A phenylalanine at the end of a helix, with glycine-bearing loops nearby, is the landmark of this site on the 16S rRNA (guanine(966)-N(2))-methyltransferase RsmD. Every structure and outcome described here is a computed prediction, untested at the bench.

The target sequence: MTRVIAGAAGGRRLAVPPGRGTRPTSDRAREGLFATWGSLFGPLEGTRVLDLYAGSGAVGLEALSRGAAHALLVERDPKALATIQANIRALGLPGAEARSARAERVVTAAPATPYDLAFLDPPYAVTDAELARILGDLRDTGWLADGALVTVERATRGGDFGWPTGFAGLRSRRYGEGTLWYGGFDPDADPDADPDADPDAVHDTDDATEEGDRP

The starting minibinder, 92 residues long: SKEAYIEFVALKVALNRLRRLVKAIKEAKRRGDKAQAEKVAGAFKEKAAKLKERFAAFYEDFAKKSPKGKKKLEVLQRKLKALEEEVARLMQ

A model of the two together, with the target as the first chain:
């Protein structure tokens, strides 16, 4: 059973999409997400939240319940979209926008106003290359405000998540079979700069300076 | 180094949080909600002090031998100072 956890709609039930193709974020993982957003980003009042693979809309709707001004809930599956719309009507929270679209298409056109927080919970069939492209498009088309926080859920078995240029991995947290990866957006990053190539940041030069190799 | 880059971005995220608190102070004042404005200004002060400590640690750990790192940090320090001045004006 899925519920809004806190805020104006706390305790309210959320319908979940029918069928087997949808994996809802657990209540525990969603609570952890918002605790971490509070720690890294701060209060949600007045924020704009992007829920790019929205499913039932649980993340975007939780954000609205906790005071976000706007949540864009992107979902391609018609049954999941109908569920999102039913949840919006049932909760009565202002600022919800449901959009019937594929995530990779939505991110190719600039929004009217950038987003402060983004959540991406793609199906595991979405490859790392596709996801990196979506993140690059978010960066390049103006979807993200300066200092925005982007969170990606991936299968824990997939190992470490690689952030594309313009994002810094700030934290990760495991919730059973899924891991949440938190990245900070830096629009001023030089995409051609290699942080490891910065001569002022080189710290691992120890092997070449050892003496005492003569027995 | 990756560590310096990661910390620098984390400082930017924290600074953006402070910018959002200033916007929240302005909105509370526009509504005439003095209690909320005072509450958010208090949170701003606490978090700004912690961010200054992180700026100092970043300088010691990464930037003191790095002209690029020093310049990047100075930009963030100037932005924080501007936000502090703005809060001071709002709360007069």
């Amino acid at each position: 059973m899925t519920r809004v956890i806190a805020g104006a709609a706390g305790g309210r039930r959320l319908a979940v999409p029918p069928g087997r193709g949808t994996r809802p974020t657990s209540d525990r993982a969603r609570e952890g997400l918002f605790a971490t957003w509070g720690s890294l980003f701060g209060p949600l009042e007045g924020t704009r939240v992007l829920d790019l693979y929205a499913g039932s809309g649980a993340v975007g709707l939780e954000a609205l319940s906790r005071g976000a001004a706007h949540a864009l809930l992107v979902e391609r599956d018609p049954k999941a979209l109908a569920t999102i719309q039913a949840n919006i009507r049932a909760l009565g929270l202002p600022g919800a926008e449901a959009r019937s679209a594929r995530a990779e298409r939505v991110v190719t056109a600039a929004p009217a106003t950038p987003y402060d927080l983004a959540f991406l919970d793609p199906p595991y069939a979405v490859t790392d290359a596709e996801l990196a492209r979506i993140l690059g498009d978010l960066r390049d088309t103006g979807w993200l405000a300066d200092g925005a926080l982007v969170t990606v859920e991936r299968a824990t078995r997939g190992g470490d998540f690689g952030w594309p240029t313009g994002f810094a991995g700030l934290r990760s947290r495991r919730y059973g079979e899924g891991t949440l990866w938190y990245g900070g957006f830096d629009p001023d990053a030089d995409p051609d700069a290699d942080p490891d190539a910065d001569p002022d940041a080189v710290h691992d030069t120890d092997d070449a300076t050892e003496e005492g190799d003569r027995p | 180094s990756k560590e310096a880059y990661i910390e620098f971005v984390a400082l930017k995220v924290a600074l953006n949080r402070l910018r959002r608190l200033v916007k929240a102070i302005k909105e509370a004042k526009r509504r005439g909600d003095k209690a909320q404005a005072e509450k958010v200004a208090g949170a701003f002060k606490e978090k700004a002090a912690k961010l200054k400590e992180r700026f100092a640690a970043f300088y010691e750990d990464f930037a003191k031998k790095s002209p690029k790192g020093k310049k990047k940090l100075e930009v963030l320090q100037r932005k924080l100072k501007a936000l502090e001045e703005e809060v001071a004006r709002l709360m007069q």

That phenylalanine is the target's Phe41, and the binder meets it with helix 1. Binder Arg17 and Arg20 lie against it, while Leu21 touches target Pro43. Toward the start of the helix, Asn16 and Val13 meet target Gly147, Lys12 pairs with target Asp146 and Asp186, and Val9 and Tyr5 rest on target Ala168. Each variant is compared with the working design, the best sequence up to that point.

The first substitution is Ser66Arg, in a binder loop where serine has no lasting contact with the target. The verdict on predicted binding is steady, and serine stays. The arginine reaches target Asp196 and binder Tyr5 picks up target Pro191, but both partners belong to an acidic, proline-rich tail, which may be too mobile to offer much grip.

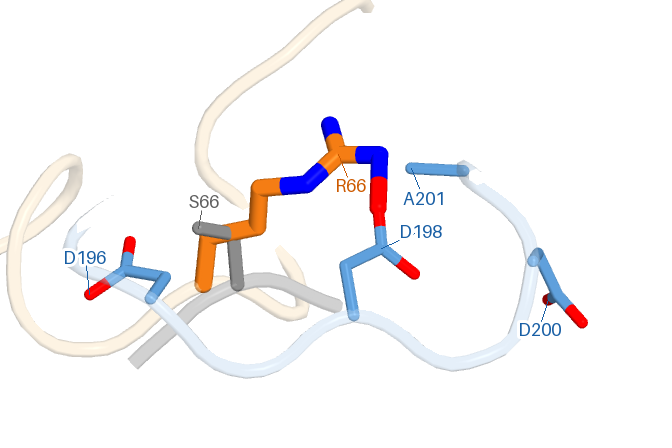
Ser66Arg near target Asp196 and Asp198, with the old side chain in gray, the new one in orange and target residues in blue. The close-ups each come from a single predicted structure, whose polar contacts are dashed; a bond that most other predictions lack is treated as absent in the text.

Tyr5Met replaces the helix 1 ring that lies against target Ala168 and Ala189. If you make this substitution, predicted binding goes down, so tyrosine remains. The variant cannot be placed reliably on the target; perhaps a flexible methionine covers those alanines less well than a flat ring.

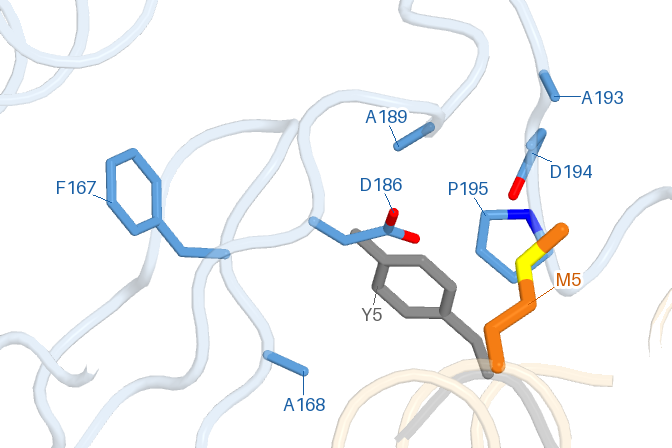
Tyr5Met, overlaid on the earlier design's pose, with target Ala168, Asp186 and Ala189.

Tyr5Leu offers the same two alanines a branched hydrocarbon. As I read the prediction, it is a loss for binding, and it is set aside. Again no dependable pose emerges. Together, the two variants suggest that hydrophobicity alone does not replace what tyrosine supplies here.

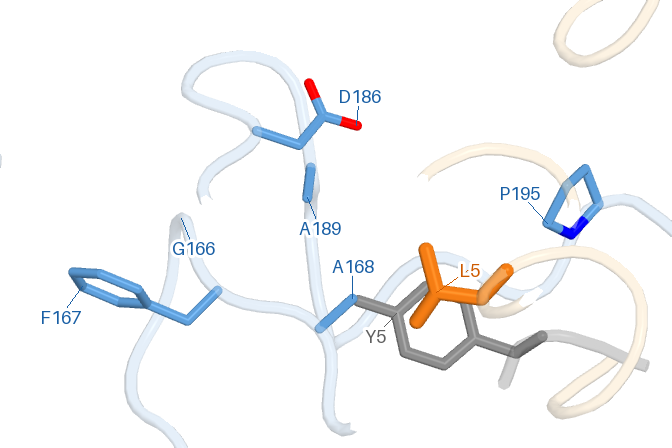
Tyr5Leu with target Ala168, Asp186 and Ala189.

Asn16Tyr changes the mid-helix residue that hydrogen-bonds to the backbone of target Gly147. When it is introduced, the modelled complex is far weaker, and asparagine is retained. There is no trustworthy pose to inspect, but a bulky ring probably cannot fit where a short amide approaches the target's backbone.

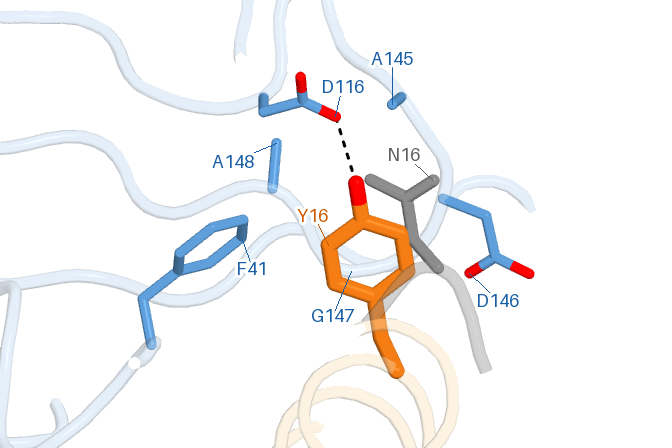
Asn16Tyr with target Phe41, Asp146 and Gly147.

Lys47Asn falls on helix 2, where the lysine makes no consistent target contact. The computed verdict is greatly improved binding, and this becomes the working design. Asn47 has no regular partner either, but the binder shifts. Tyr5 gains a hydrogen bond to target Asp186, Val9 trades that aspartate for target Leu170, Arg17 leaves target Gly42 and bonds to the backbone of Glu45, and Arg20 leaves target Thr47. The effect seems indirect, and the contacts do not reveal its cause.

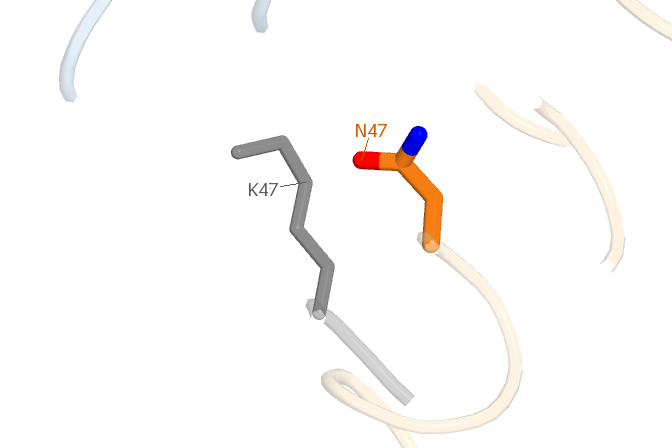
Lys47Asn, with no target residue close enough to draw.

Val9Thr swaps a methyl for a hydroxyl on a helix 1 side chain nestled against target Ala168, Leu170 and Gly184. Make this substitution and expected binding drops sharply, so valine stays. No reliable pose is found. Burying a hydroxyl without a hydrogen-bond partner is one possible cost.

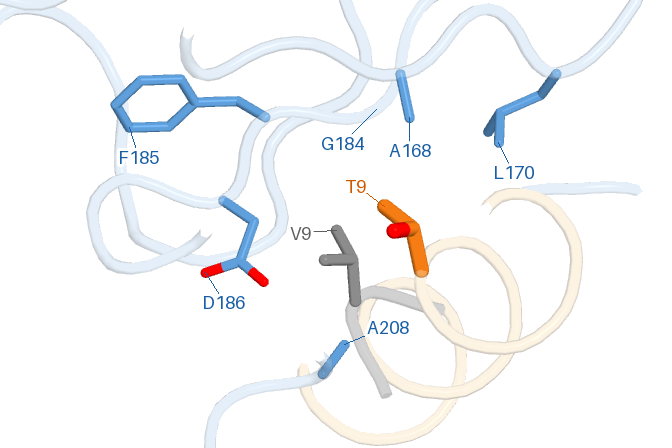
Val9Thr with target Ala168, Leu170 and Gly184.

Arg20Ser shortens a helix 1 residue that, in the working design, bonds to the backbone of target Gly46, lies against target Arg48 and forms a salt bridge with target Asp116. The way I see it, this is a predicted gain for binding, and it is carried forward. Ser20 touches target Thr47 and hydrogen-bonds to Asp116, while binder Lys23 takes over the salt bridge. Binder Arg17 regains target Gly42 and moves its backbone bonds from Pro43 and Glu45 to Phe41. Serine may help by satisfying Asp116 without pressing a positive charge against Arg48.

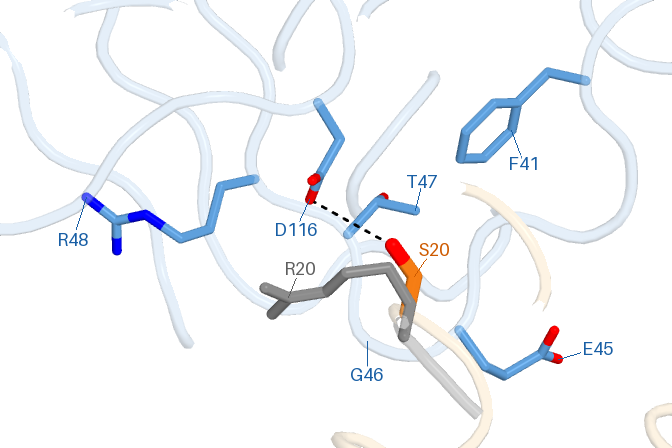
Arg20Ser with target Gly46, Thr47, Arg48 and Asp116.

One turn back, Arg17Asn replaces the arginine now bonded to the backbone of target Phe41 and lying along Phe41, Gly42 and Pro43. With it introduced, the complex is predicted to be tighter, and the working design takes it up. Asn17 keeps Phe41 and Gly42 and bonds to the Pro43 backbone. Binder Ala10 and Val13 gain target Leu170 and Leu149, respectively, and Ser20 moves from target Thr47 to Gly46. The shorter side chain plausibly lets the helix settle closer.

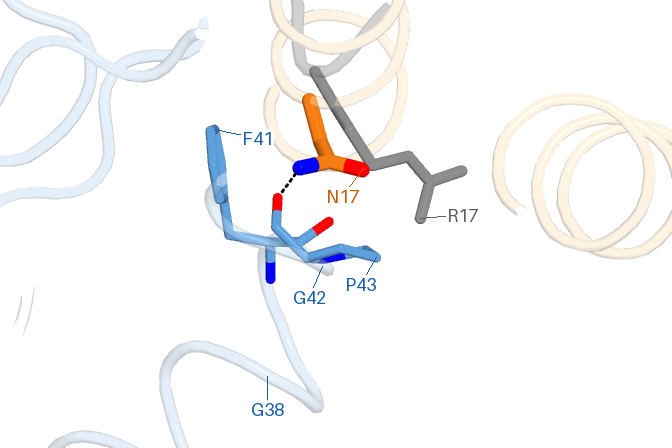
Arg17Asn with target Phe41, Gly42 and Pro43.

Tyr5Arg returns to the tyrosine, which now touches target Ala168 and hydrogen-bonds to Asp186. The verdict is steady predicted binding, so tyrosine stays. Arginine keeps only the Ala168 contact. Like tyrosine, and unlike methionine or leucine, it has a polar tip, which may matter; alternatively, the working design may simply have become more tolerant.

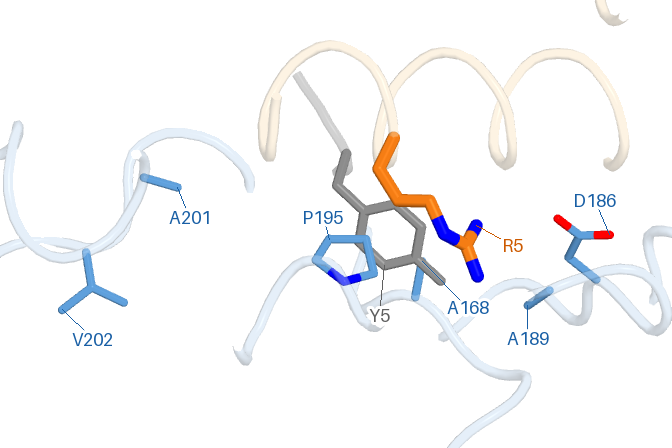
Tyr5Arg with target Ala168, Asp186 and Ala189.

Ala37Val enlarges a helix 2 residue with no regular target partner. If you make it, computed binding stays put, and it is not kept. Valine also stays clear of the target. A salt bridge appears between binder Lys39 and target Glu45, but such pairs often add little when exposed to water.

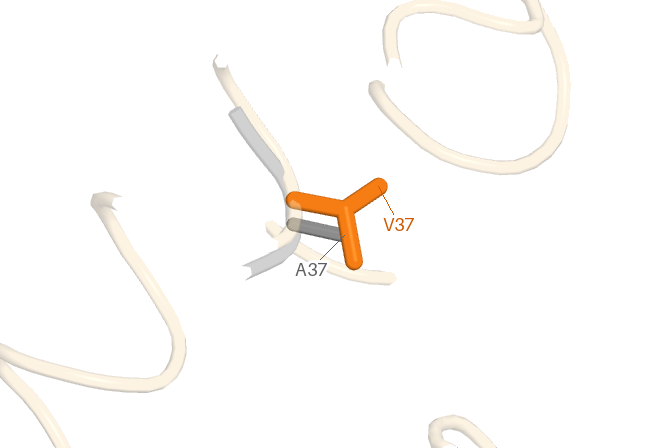
Ala37Val, with no target residue within drawing distance.

Gly69Arg adds a long, positive side chain to helix 3, where glycine only grazes target Asp200. I read the prediction as a non-event for binding, and glycine remains. The arginine hydrogen-bonds to the backbone of target Pro195, another tail contact that seems to count for little.

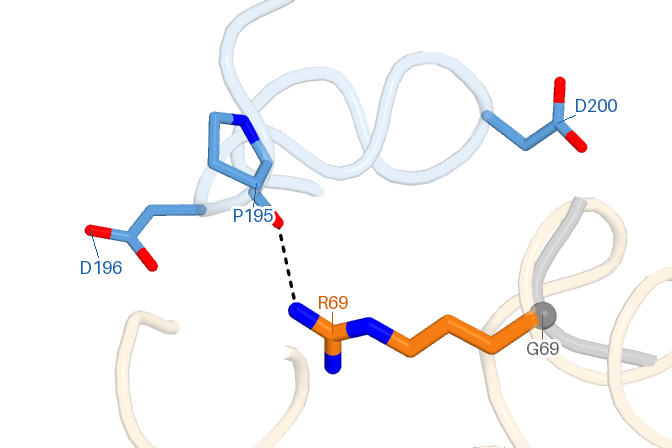
Gly69Arg with target Pro195, Asp196 and Asp200.

Lys2Ser removes a charge at the start of helix 1, where the lysine has no persistent hold on the target. When it is introduced, the modelled complex is essentially no different, and lysine stays. Serine finds no partner either, so there is probably little at stake.

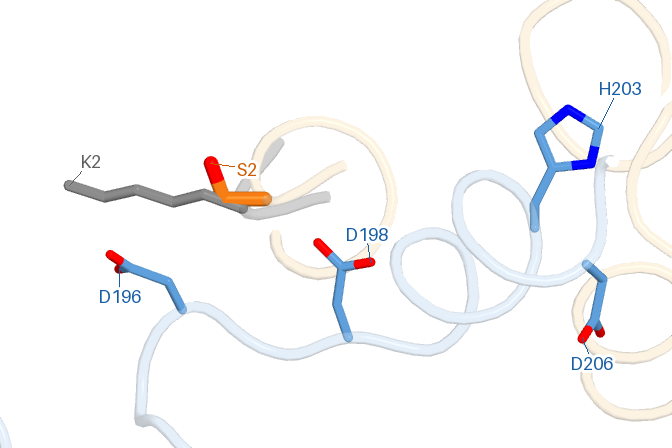
Lys2Ser with target Asp196, Asp198 and Asp206.

Lys12Leu takes away the helix 1 lysine that now forms salt bridges with target Asp146, Asp186 and Asp188. The predicted binding verdict is steady, leaving the working design as it is. Leucine touches only Asp186, and the bridge from binder Lys79 to Asp146 disappears too. Those charge pairs may barely repay the cost of shedding their water.

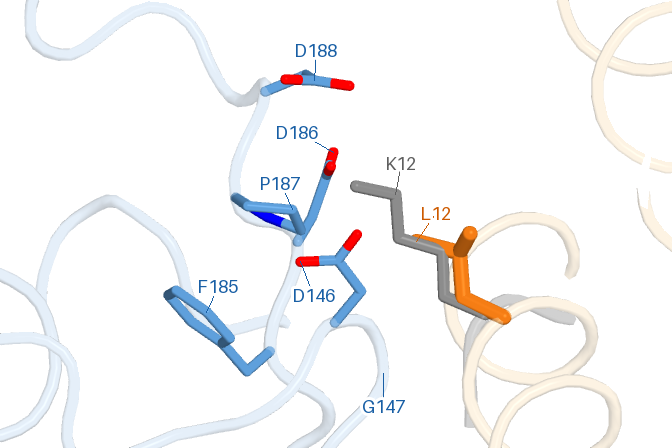
Lys12Leu with target Asp146, Asp186 and Asp188.

Gly69Glu puts a negative charge at the helix 3 position that brushes target Asp200. Make this change and expected binding holds level, so it is passed over. Glutamate forms no lasting contact. With neither charge making a difference, the position looks peripheral.

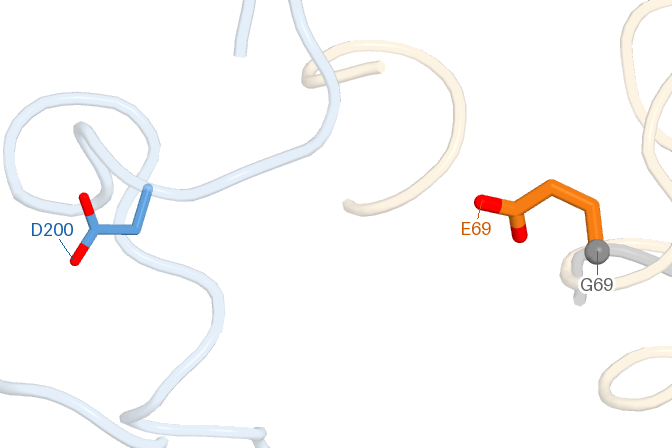
Gly69Glu with target Asp200.

Ser1Met alters the binder's first residue, which skims target Asp198, Pro199 and Asp200. To my eye, it leaves predicted binding where it was, and serine is retained. Methionine makes only a glancing contact with target Ala201, probably burying too little surface to matter.

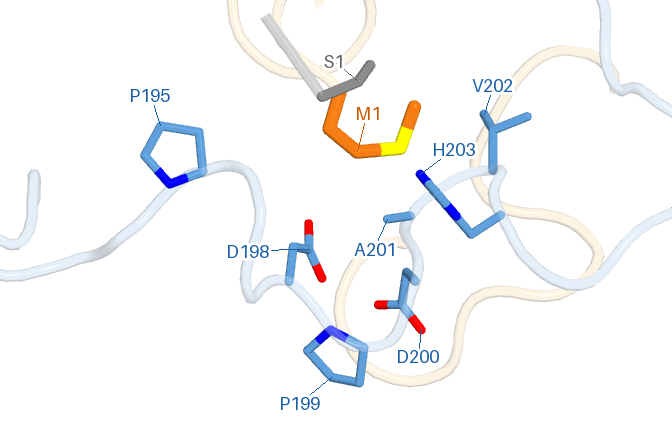
Ser1Met with target Asp198, Pro199, Asp200 and Ala201.

Lys23Arg changes the helix 1 partner in the salt bridge to target Asp116. With arginine in place, the computed complex is about as tight as before, and lysine stays. Arg23 preserves the bridge and bonds to the backbone of target Gly46, while binder Asn16 bonds to Asp116 and binder Ile6 touches target Val202. Either positive residue apparently serves, and the added contacts bring no clear benefit.

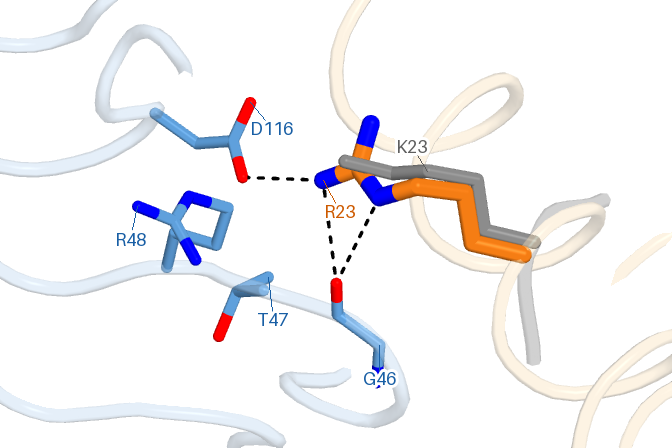
Lys23Arg with target Gly46, Arg48 and Asp116.

Val9Ser puts a small hydroxyl-bearing residue where valine now rests on target Ala168 and Gly184. The verdict on modelled binding is steady, and valine remains. Serine hydrogen-bonds to the Gly184 backbone, while binder Tyr5 loses its hold on target Asp186. The new bond may offset the lost packing in a way that branched threonine cannot manage, but threonine was tried in an earlier working design, so the comparison is imperfect.

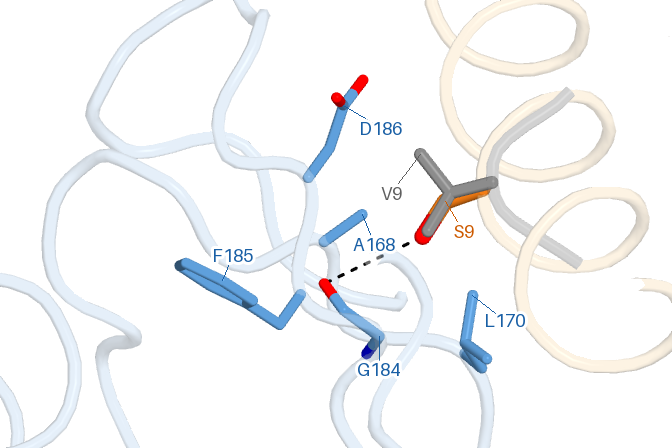
Val9Ser with target Ala168, Gly184 and Asp186.

The best design of the series carries Arg17Asn, Arg20Ser and Lys47Asn, and is predicted to bind far better than the starting one.

Its sequence: SKEAYIEFVALKVALNNLRSLVKAIKEAKRRGDKAQAEKVAGAFKENAAKLKERFAAFYEDFAKKSPKGKKKLEVLQRKLKALEEEVARLMQ

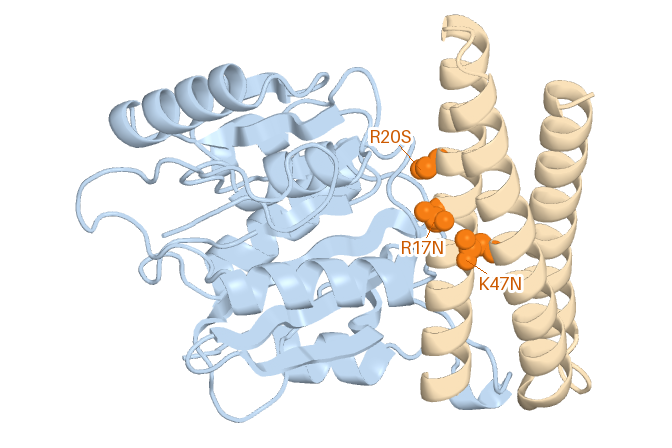
The whole final complex, with the target in pale blue, the binder in pale orange and the substituted Asn17, Ser20 and Asn47 side chains as orange spheres.

Against this target, the predictions favor a helix that presents compact side chains to Phe41 and the exposed backbone around it. Binder positions 16, 17 and 20 do best with short polar residues: asparagines bonding to the backbones of target Gly147 and Pro43, and a serine bonding to Asp116. Beside them, binder Val9, Ala10 and Val13 supply small nonpolar surfaces for target Ala168, Leu170 and Leu149, although positions 10 and 13 were never varied. Away from the interface, asparagine is strongly favored over lysine at binder position 47, for reasons that remain unclear.

Other positions allow more choice. In the best design, position 5 accepts tyrosine or arginine, position 9 valine or serine, position 12 lysine or leucine, and position 23 lysine or arginine opposite target Asp116. Reaching for the target's acidic tail brings no predicted reward. The choices to avoid, at least in the designs where they were modelled, are long arginines at 17 and 20, methionine or leucine at 5, and above all tyrosine at 16 and threonine at 9.